# Changing a nanobody against a ThiS family protein

Target, a ThiS family protein from unclassified Bacteroidota: MASVKLVFFSAAAEATGFSEEQKVAVDTDSIRTELNLQFPNLGKLNYAIAVNHKLVNGNFLLADGDVVAILPPFSGG

Starting nanobody: QVQLVESGGGLVQAGDSLRVSCAGSGFTFSKYVLGWFRQAPGKEREFVASILPEGYDLYADSVRGRFTISRDNAESMMYLQMNSLKPEDTAVYYCAATLKWGPGLDEESIYDYWGQGTQVTVSS

Structure prediction before any mutation:
Amino acid sequence: MASVKLVFFSAAAEATGFSEEQKVAVDTDSIRTELNLQFPNLGKLNYAIAVNHKLVNGNFLLADGDVVAILPPFSGG
Amino acid sequence: QVQLVESGGGLVQAGDSLRVSCAGSGFTFSKYVLGWFRQAPGKEREFVASILPEGYDLYADSVRGRFTISRDNAESMMYLQMNSLKPEDTAVYYCAATLKWGPGLDEESIYDYWGQGTQVTVSS
């Protein structure tokens, strides 16, 4: 279990009501599962996860002090 | 028409720093995800870094901590500051742009527009 900081961007901040939040988790899969259950509107988005400025495409084990960015789809235009 | 033009490549020694630049034209620069990829001889083109419209930056593990991507939307410029260069960083560096977002920002297939590349050579 690691103490990490979640940072929510754009539509993710709107869907959760937070810009950032402290969380204890073991890995990025558990973060995704918990966030989707806690925030259904976030769970509807196809968001990406980055840890310490690295995009995570699979499951990533977390360490204390990690910064986890929740990056929702960007509607450019 | 969309154009991306890289510049600033050259020959440097291991441990040196170098900054490459990408000039964009023909599109609303500030709305795009921008990225740097590189291709060494005989290898596939690989992700180096990207920067989102909001300014959040992403890096490949091999360069994180050494390289910094930035953007200047007013001047339609993107930069890659490369510190502590290694011979393994030798490659042609390409800038790229897309309006697409989501999982896979480190994959070249989501980027729609590409520059012609600039050569960076790091001698030991």
């Amino acid at each position: 279990m690691a103490s990490v900081k979640l940072v929510f961007f754009s539509a993710a901040a709107e869907a959760t009501g937070f810009s950032e939040e402290q969380k204890v988790a073991v890995d990025t899969d558990s973060i995704r599962t918990e966030l989707n259950l806690q925030f259904p509107n976030l769970g509807k988005l196809n968001y990406a996860i980055a840890v310490n400025h690295k995009l995570v495409n699979g499951n990533f084990l977390l360490a204390d002090g990690d910064v986890v960015a929740i990056l929702p789809p960007f509607s450019g235009g | 028409q969309v154009q991306l033009v890289e510049s600033g490549g050259g020959l440097v020694q291991a441990g040196d720093s170098l900054r490459v630049s990408c000039a964009g034209s023909g599109f609303t620069f500030s709305k795009y995800v921008l990225g740097w990829f590189r291709q060494a001889p005989g290898k596939e083109r690989e992700f180096v870094a990207s920067i989102l419209p909001e300014g959040y930056d992403l890096y490949a593990d091999s360069v994180r901590g050494r390289f910094t991507i930035s953007r200047d939307n007013a001047e339609s410029m993107m930069y890659l500051q490369m510190n502590s260069l290694k011979p393994e960083d030798t490659a042609v560096y390409y800038c790229a742009a897309t309006l697409k977002w989501g999982p896979g920002l480190d994959e070249e297939s989501i980027y729609d527009y590409w520059g012609q590349g600039t050569q960076v050579t790091v001698s030991s």

The target site combines strand residues Phe9, Ala48, Ala50, Ala69 and Leu71 with loop residues Ser10, Asn46, Tyr47, Asn52 through Asn57, and Pro72 through Phe74. Numbering is sequential along each chain, with no antibody scheme applied.

All structures and binding outcomes here are computed, not measured. Each mutant changes the nanobody and is compared with the working design, the best one so far.

## P53W

Q: Pro53, in CDR2, rests against the target's Phe74. Does P53W do anything to binding?

A: Yes, it strengthens predicted binding and is carried forward. Trp53 touches the target's Pro73 as well as Phe74, while the binder's Trp101 leaves Phe74 and gains a hydrogen bond to the target's Asn46 backbone. The broad ring may help, as may freeing the loop from proline's rigidity.

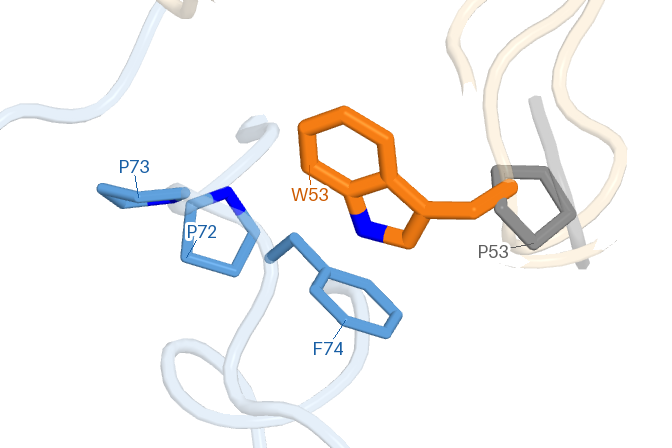
P53W beside target Pro72, Pro73 and Phe74, with the old side chain gray, the new one orange and the target blue. Throughout, dashed lines are the polar contacts of just the one model drawn; some don't hold up in repeat predictions, and the text doesn't count them.

## Y56Q and L58P

Q: In CDR2, Tyr56 lies against the target's Phe9, Ala50, His53, Ala69 and Leu71, and hydrogen-bonds to the His53 backbone. Leu58 touches target His53 and Leu55. Can I order Y56Q with L58P without risking binding?

A: No, predicted binding drops sharply, and no reliable pose emerges. Glutamine probably covers this greasy patch poorly, and proline may distort the backbone, but their effects cannot be separated.

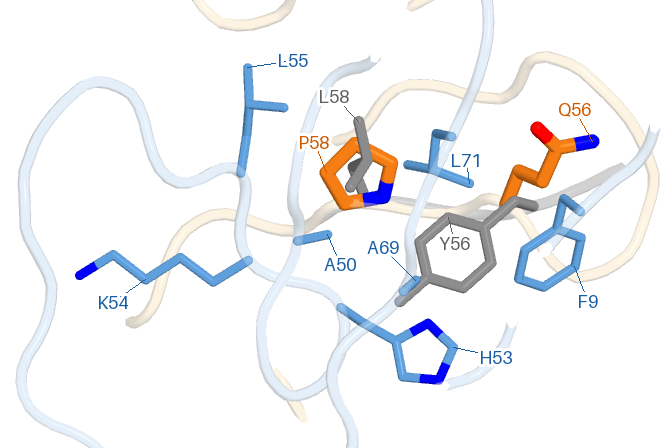
Y56Q and L58P laid onto the earlier pose, near target Phe9, His53, Leu55 and Leu71.

## P103N

Q: Pro103, in CDR3, only grazes the target's Leu55 and Asn57. Does P103N help or harm binding?

A: It helps greatly in the prediction and joins the working design. Asn103 merely brushes target Asn57, so contacts do not explain the gain. Perhaps the loop settles more easily without proline.

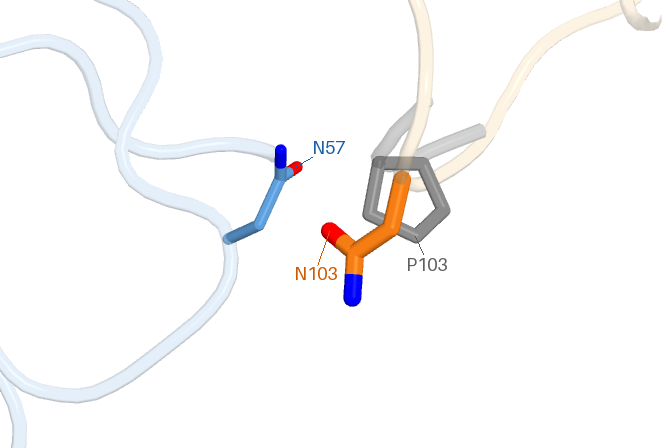
P103N beside target Asn57.

## Y56W

Q: Tyr56 covers the target's patch around Phe9 and Leu71 and bonds to its His53 backbone. Does Y56W make a better binder?

A: No, a far worse one is predicted, with no dependable placement. Tryptophan is aromatic too, but it is bulkier and lacks the hydroxyl, suggesting that this spot needs tyrosine's particular fit.

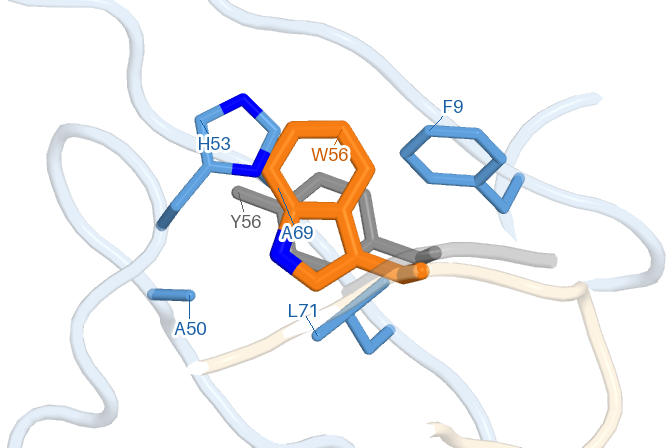
Y56W among target Phe9, Ala50, His53, Ala69 and Leu71.

## E54R

Q: Glu54, in CDR2, skims the target's Phe9, Ser10 and Pro72. Would E54R make the nanobody bind any differently?

A: Yes, much more weakly by prediction, and its position becomes uncertain. A long, positively charged side chain may be hard to accommodate beside these largely nonpolar neighbors.

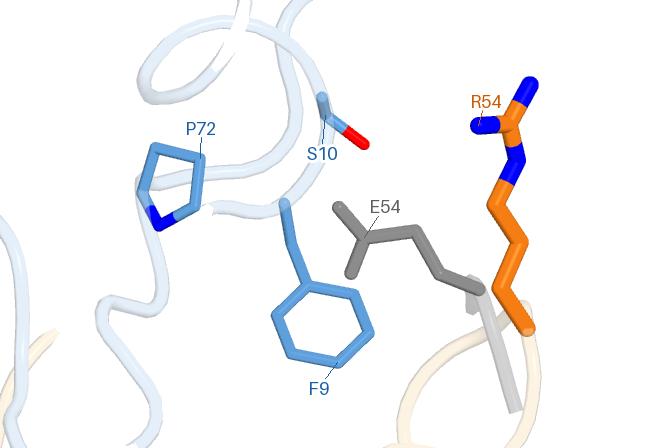
E54R laid onto the earlier pose, near target Phe9, Ser10 and Pro72.

## L52R and L58F

Q: In CDR2, Leu52 sits against the target's Leu71, and Leu58 against its Leu55. Do L52R and L58F together do anything to binding?

A: Yes, they greatly weaken predicted binding, leaving no trustworthy pose. Arginine may bury a charge against leucine, and phenylalanine may crowd its neighbors. Either could be responsible.

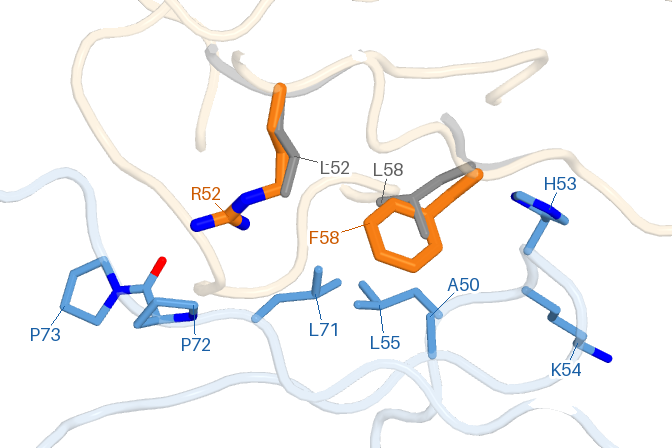
L52R and L58F laid onto the earlier pose, near target His53, Leu55 and Leu71.

## W53P

Q: Trp53 lies on the target's Pro73 and Phe74. Can I order W53P without worrying about binding?

A: No, binding is expected to fall steeply. Pro53 keeps no steady contact, and the binder's Lys31 loses target Phe74. The binder's Trp101 picks up Phe74 but gives up target Ala48 and its bond to the Asn46 backbone. Proline seems to unsettle neighboring loops too.

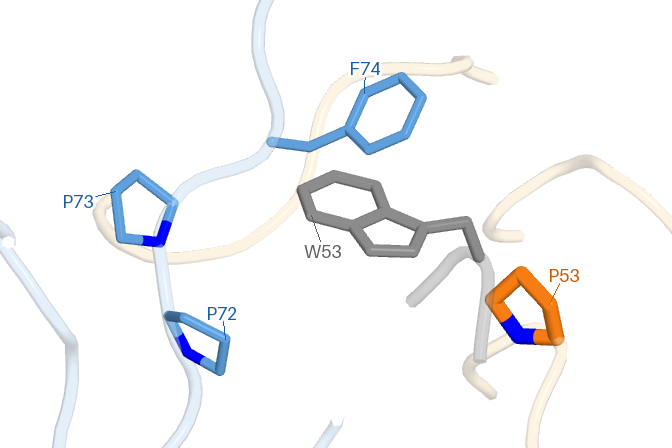
W53P beside target Pro72, Pro73 and Phe74.

## W53I

Q: The working design still has Trp53 against target Pro73 and Phe74. Does W53I help or harm binding?

A: Neither, really: predicted binding is about the same, and Trp53 stays. Ile53 makes no lasting contact, the binder's Lys31 loses target Phe74, and its Tyr56 loses the bond to target His53. These losses do not explain the tie, which suggests that avoiding proline matters more than the ring's contacts.

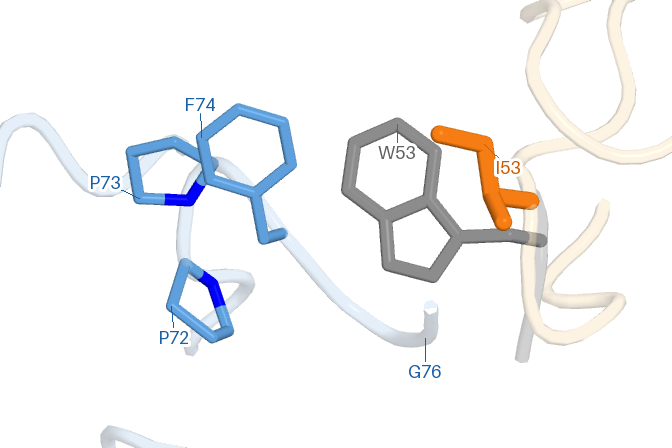
W53I near target Pro72, Pro73, Phe74 and Gly76.

## D57Y

Q: Asp57, in CDR2, hydrogen-bonds to the target's His53 through both backbone and side chain. Does D57Y make a better binder?

A: No, the mutant is predicted to be much worse and cannot be placed reliably. A large ring probably cannot reproduce aspartate's short polar link to histidine.

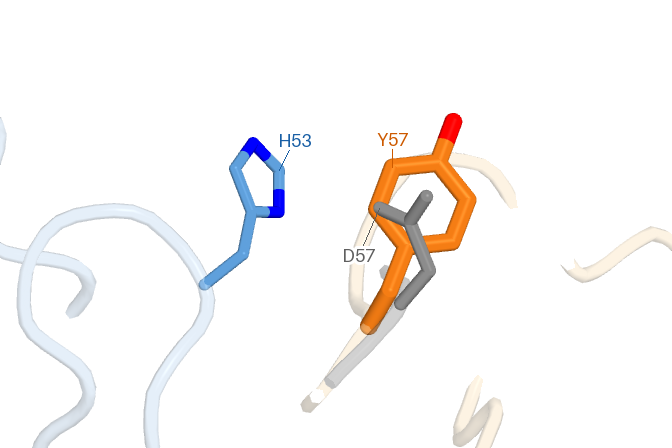
D57Y laid onto the earlier pose, beside target His53.

## E54I and S109E

Q: Glu54 lightly touches the target's Phe9, Ser10 and Pro72, while Ser109, in CDR3, has no steady contact. Would E54I with S109E bind any differently?

A: Yes, more strongly in the prediction, and both changes are kept. Ile54 packs against target Phe9, while Glu109 has no steady partner. The binder's Trp53 adds contact with target Ser10 and a hydrogen bond to the Pro72 backbone. Nonpolar packing on Phe9 is a plausible cause, though neither change is tested alone.

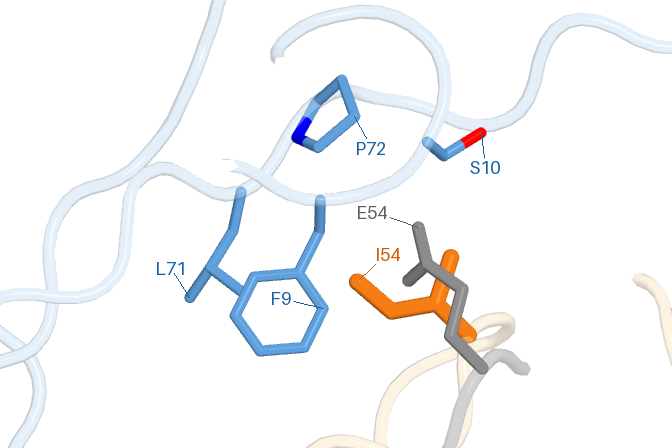
E54I near target Phe9, Ser10, Leu71 and Pro72.

## V33T

Q: Val33, in CDR1, makes no consistent contact with the target. Does V33T do anything to binding?

A: Yes, it severely weakens predicted binding, and the pose is no longer dependable. Target contacts offer no explanation. Threonine resembles valine in shape, so its hydroxyl may disturb nonpolar packing that supports the binding loops.

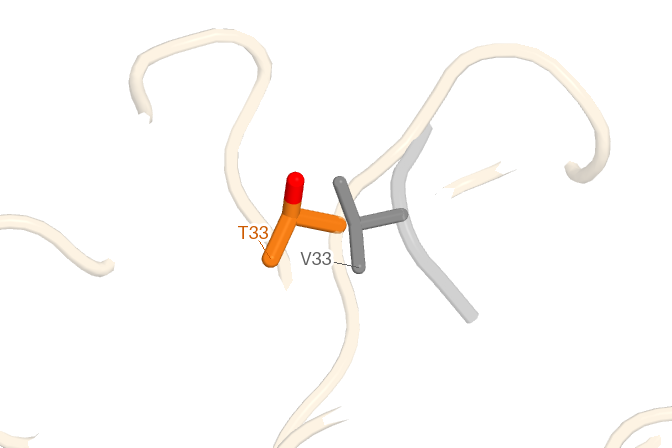
V33T, with no target residue close enough to draw.

## L58Q

Q: Leu58 nestles against the target's His53 and Leu55. Can I order L58Q without risking binding?

A: No, predicted binding falls a long way, with no credible pose. Glutamine is similar in size but polar, so this spot probably needs leucine's greasy, branched surface.

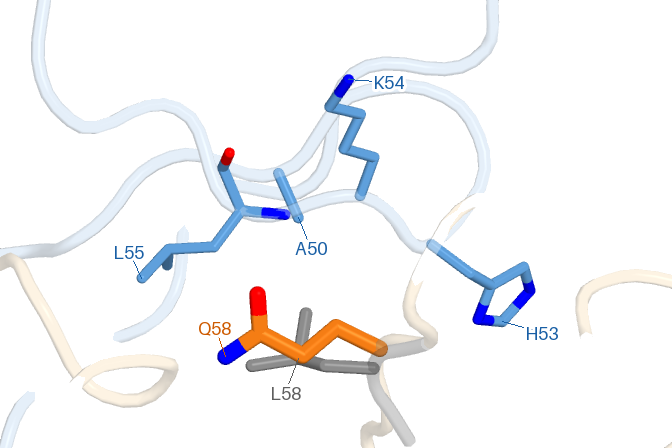
L58Q laid onto the earlier pose, near target Ala50, His53, Lys54 and Leu55.

## G104R and L105S

Q: In CDR3, the Gly104 backbone hydrogen-bonds to the target's Asn57, and Leu105 touches its Leu55. Does G104R with L105S help or harm binding?

A: It harms predicted binding badly, and the docking becomes uncertain. Arginine may prevent a turn that glycine allows, and serine offers little nonpolar surface. The loss cannot be assigned to either alone.

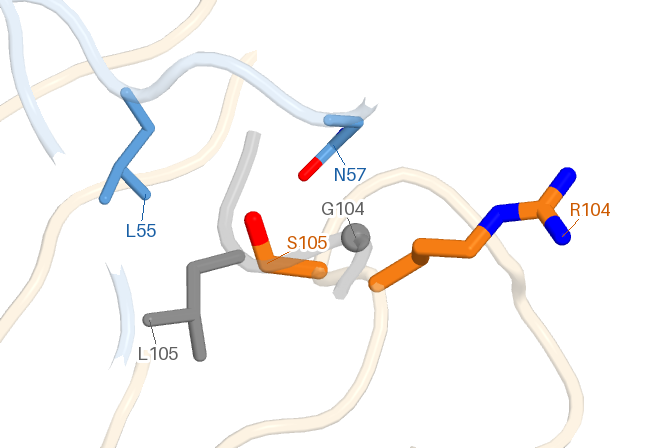
G104R and L105S beside target Leu55 and Asn57.

## D112E

Q: Asp112, in CDR3, has no steady partner on the target. Does D112E make a better binder?

A: No, predicted binding is essentially unchanged, and Asp112 stays. Glu112 also makes no steady contact, and keeping the charge probably leaves the loop undisturbed.

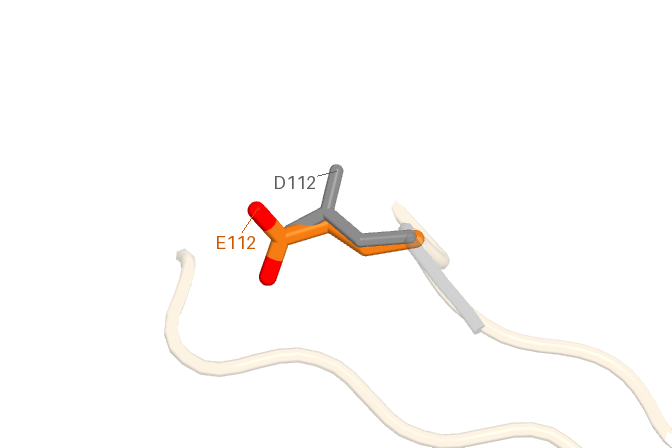
D112E, with no target residue near enough to show.

## W53P and D106E

Q: Trp53 now touches the target's Ser10, Pro72, Pro73 and Phe74 and bonds to the Pro72 backbone. Asp106, in CDR3, touches target Leu55 and hydrogen-bonds to Asn57. Would W53P with D106E bind any differently?

A: Yes, far more weakly by prediction. Pro53 has no steady contact. Glu106 keeps aspartate's contacts and forms a salt bridge to target Lys54, but the binder's framework Asp61 loses its own bridge to that lysine. The binder's Lys31 and Trp101 also lose packing on target Phe74 and Asn46, respectively. The new bridge seems only to replace an existing one, and both changes may contribute to the loss.

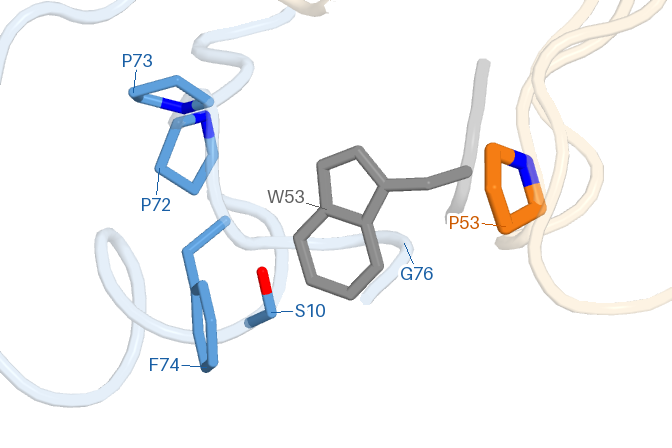
W53P near target Ser10, Pro72, Pro73, Phe74 and Gly76.

## W53P with Asp106 retained

Q: Trp53 spans the target's Ser10 and Pro72 through Phe74. Does W53P alone do anything to binding in this working design?

A: Yes, it weakens predicted binding. Pro53 touches only target Phe74, and the binder's Leu105 loses target Leu55. Proline again seems to suit this loop poorly. The drop is smaller than with D106E included, suggesting that glutamate adds a cost there.

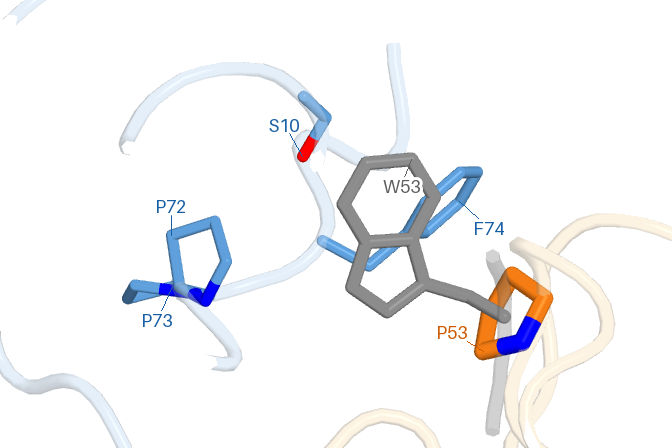
W53P near target Ser10, Pro72, Pro73 and Phe74.

## Y56N

Q: Tyr56 contacts the target's Phe9, Ala50, His53, Ala69 and Leu71. Can I order Y56N without worrying about binding?

A: No, a large loss is predicted, with no settled pose. Asparagine can hydrogen-bond, but is probably too short and polar to cover this patch.

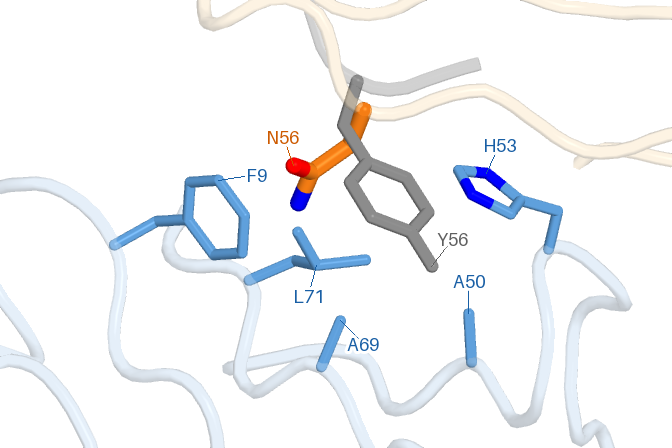
Y56N laid onto the earlier pose, among target Phe9, Ala50, His53, Ala69 and Leu71.

## Y56K and L58D

Q: Tyr56 covers the target's patch around Phe9 and Leu71, and Leu58 meets its His53 and Leu55. Does Y56K with L58D help or harm binding?

A: It greatly harms predicted binding, and no reliable pose remains. Both changes put charges against largely nonpolar surfaces, which is likely costly, though their shares are unknown.

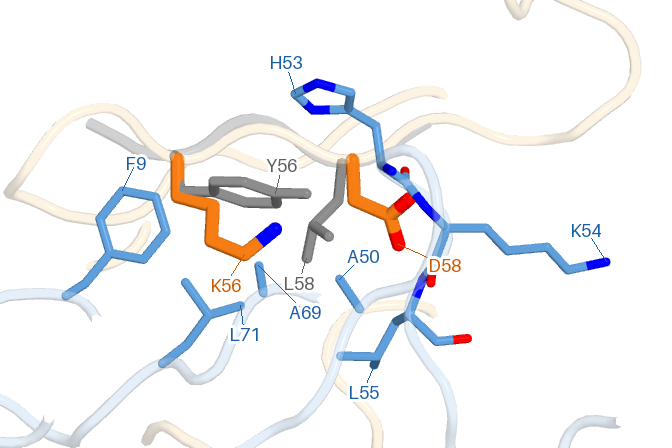
Y56K and L58D laid onto the earlier pose, near target Phe9, His53, Leu55 and Leu71.

## The final design

The best design carries P53W, E54I, P103N and S109E. Its interface is modelled with confidence, and its predicted binding is far better than the starting nanobody's.

Final sequence: QVQLVESGGGLVQAGDSLRVSCAGSGFTFSKYVLGWFRQAPGKEREFVASILWIGYDLYADSVRGRFTISRDNAESMMYLQMNSLKPEDTAVYYCAATLKWGNGLDEEEIYDYWGQGTQVTVSS

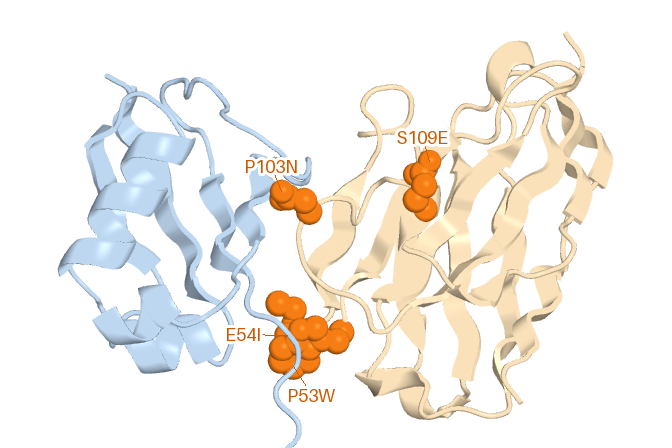
The final complex, with the target pale blue, the binder pale orange and side chains that differ from the start as orange spheres.

## What this target wants

The predictions favor a CDR2 that combines nonpolar packing with well-placed hydrogen bonds. They call for tyrosine at binder position 56, over the target's Phe9 and Leu71 patch, aspartate at 57 for target His53, and leucine at 58 for target His53 and Leu55. The binder's Leu52 and Ile54 extend the nonpolar face, though their evidence comes from paired changes. Tryptophan at 53 reaches target Pro72 through Phe74, although isoleucine does about as well where tested.

In CDR3, the favored design lays Trp101 across target Asn46, Ala48 and Leu71 through Pro73. It has asparagine at 103, and Gly104, Leu105 and Asp106 hold target Leu55 and Asn57. The binder's Tyr59 pairs its backbone with target His53, and its Asp61 bridges to target Lys54.

The predictions argue against proline at binder positions 53 and 103, arginine at 54, tyrosine at 57, a larger ring or a small polar residue at 56, and polar replacements at 58. They also favor keeping Val33, which matters despite having no steady contact with the target.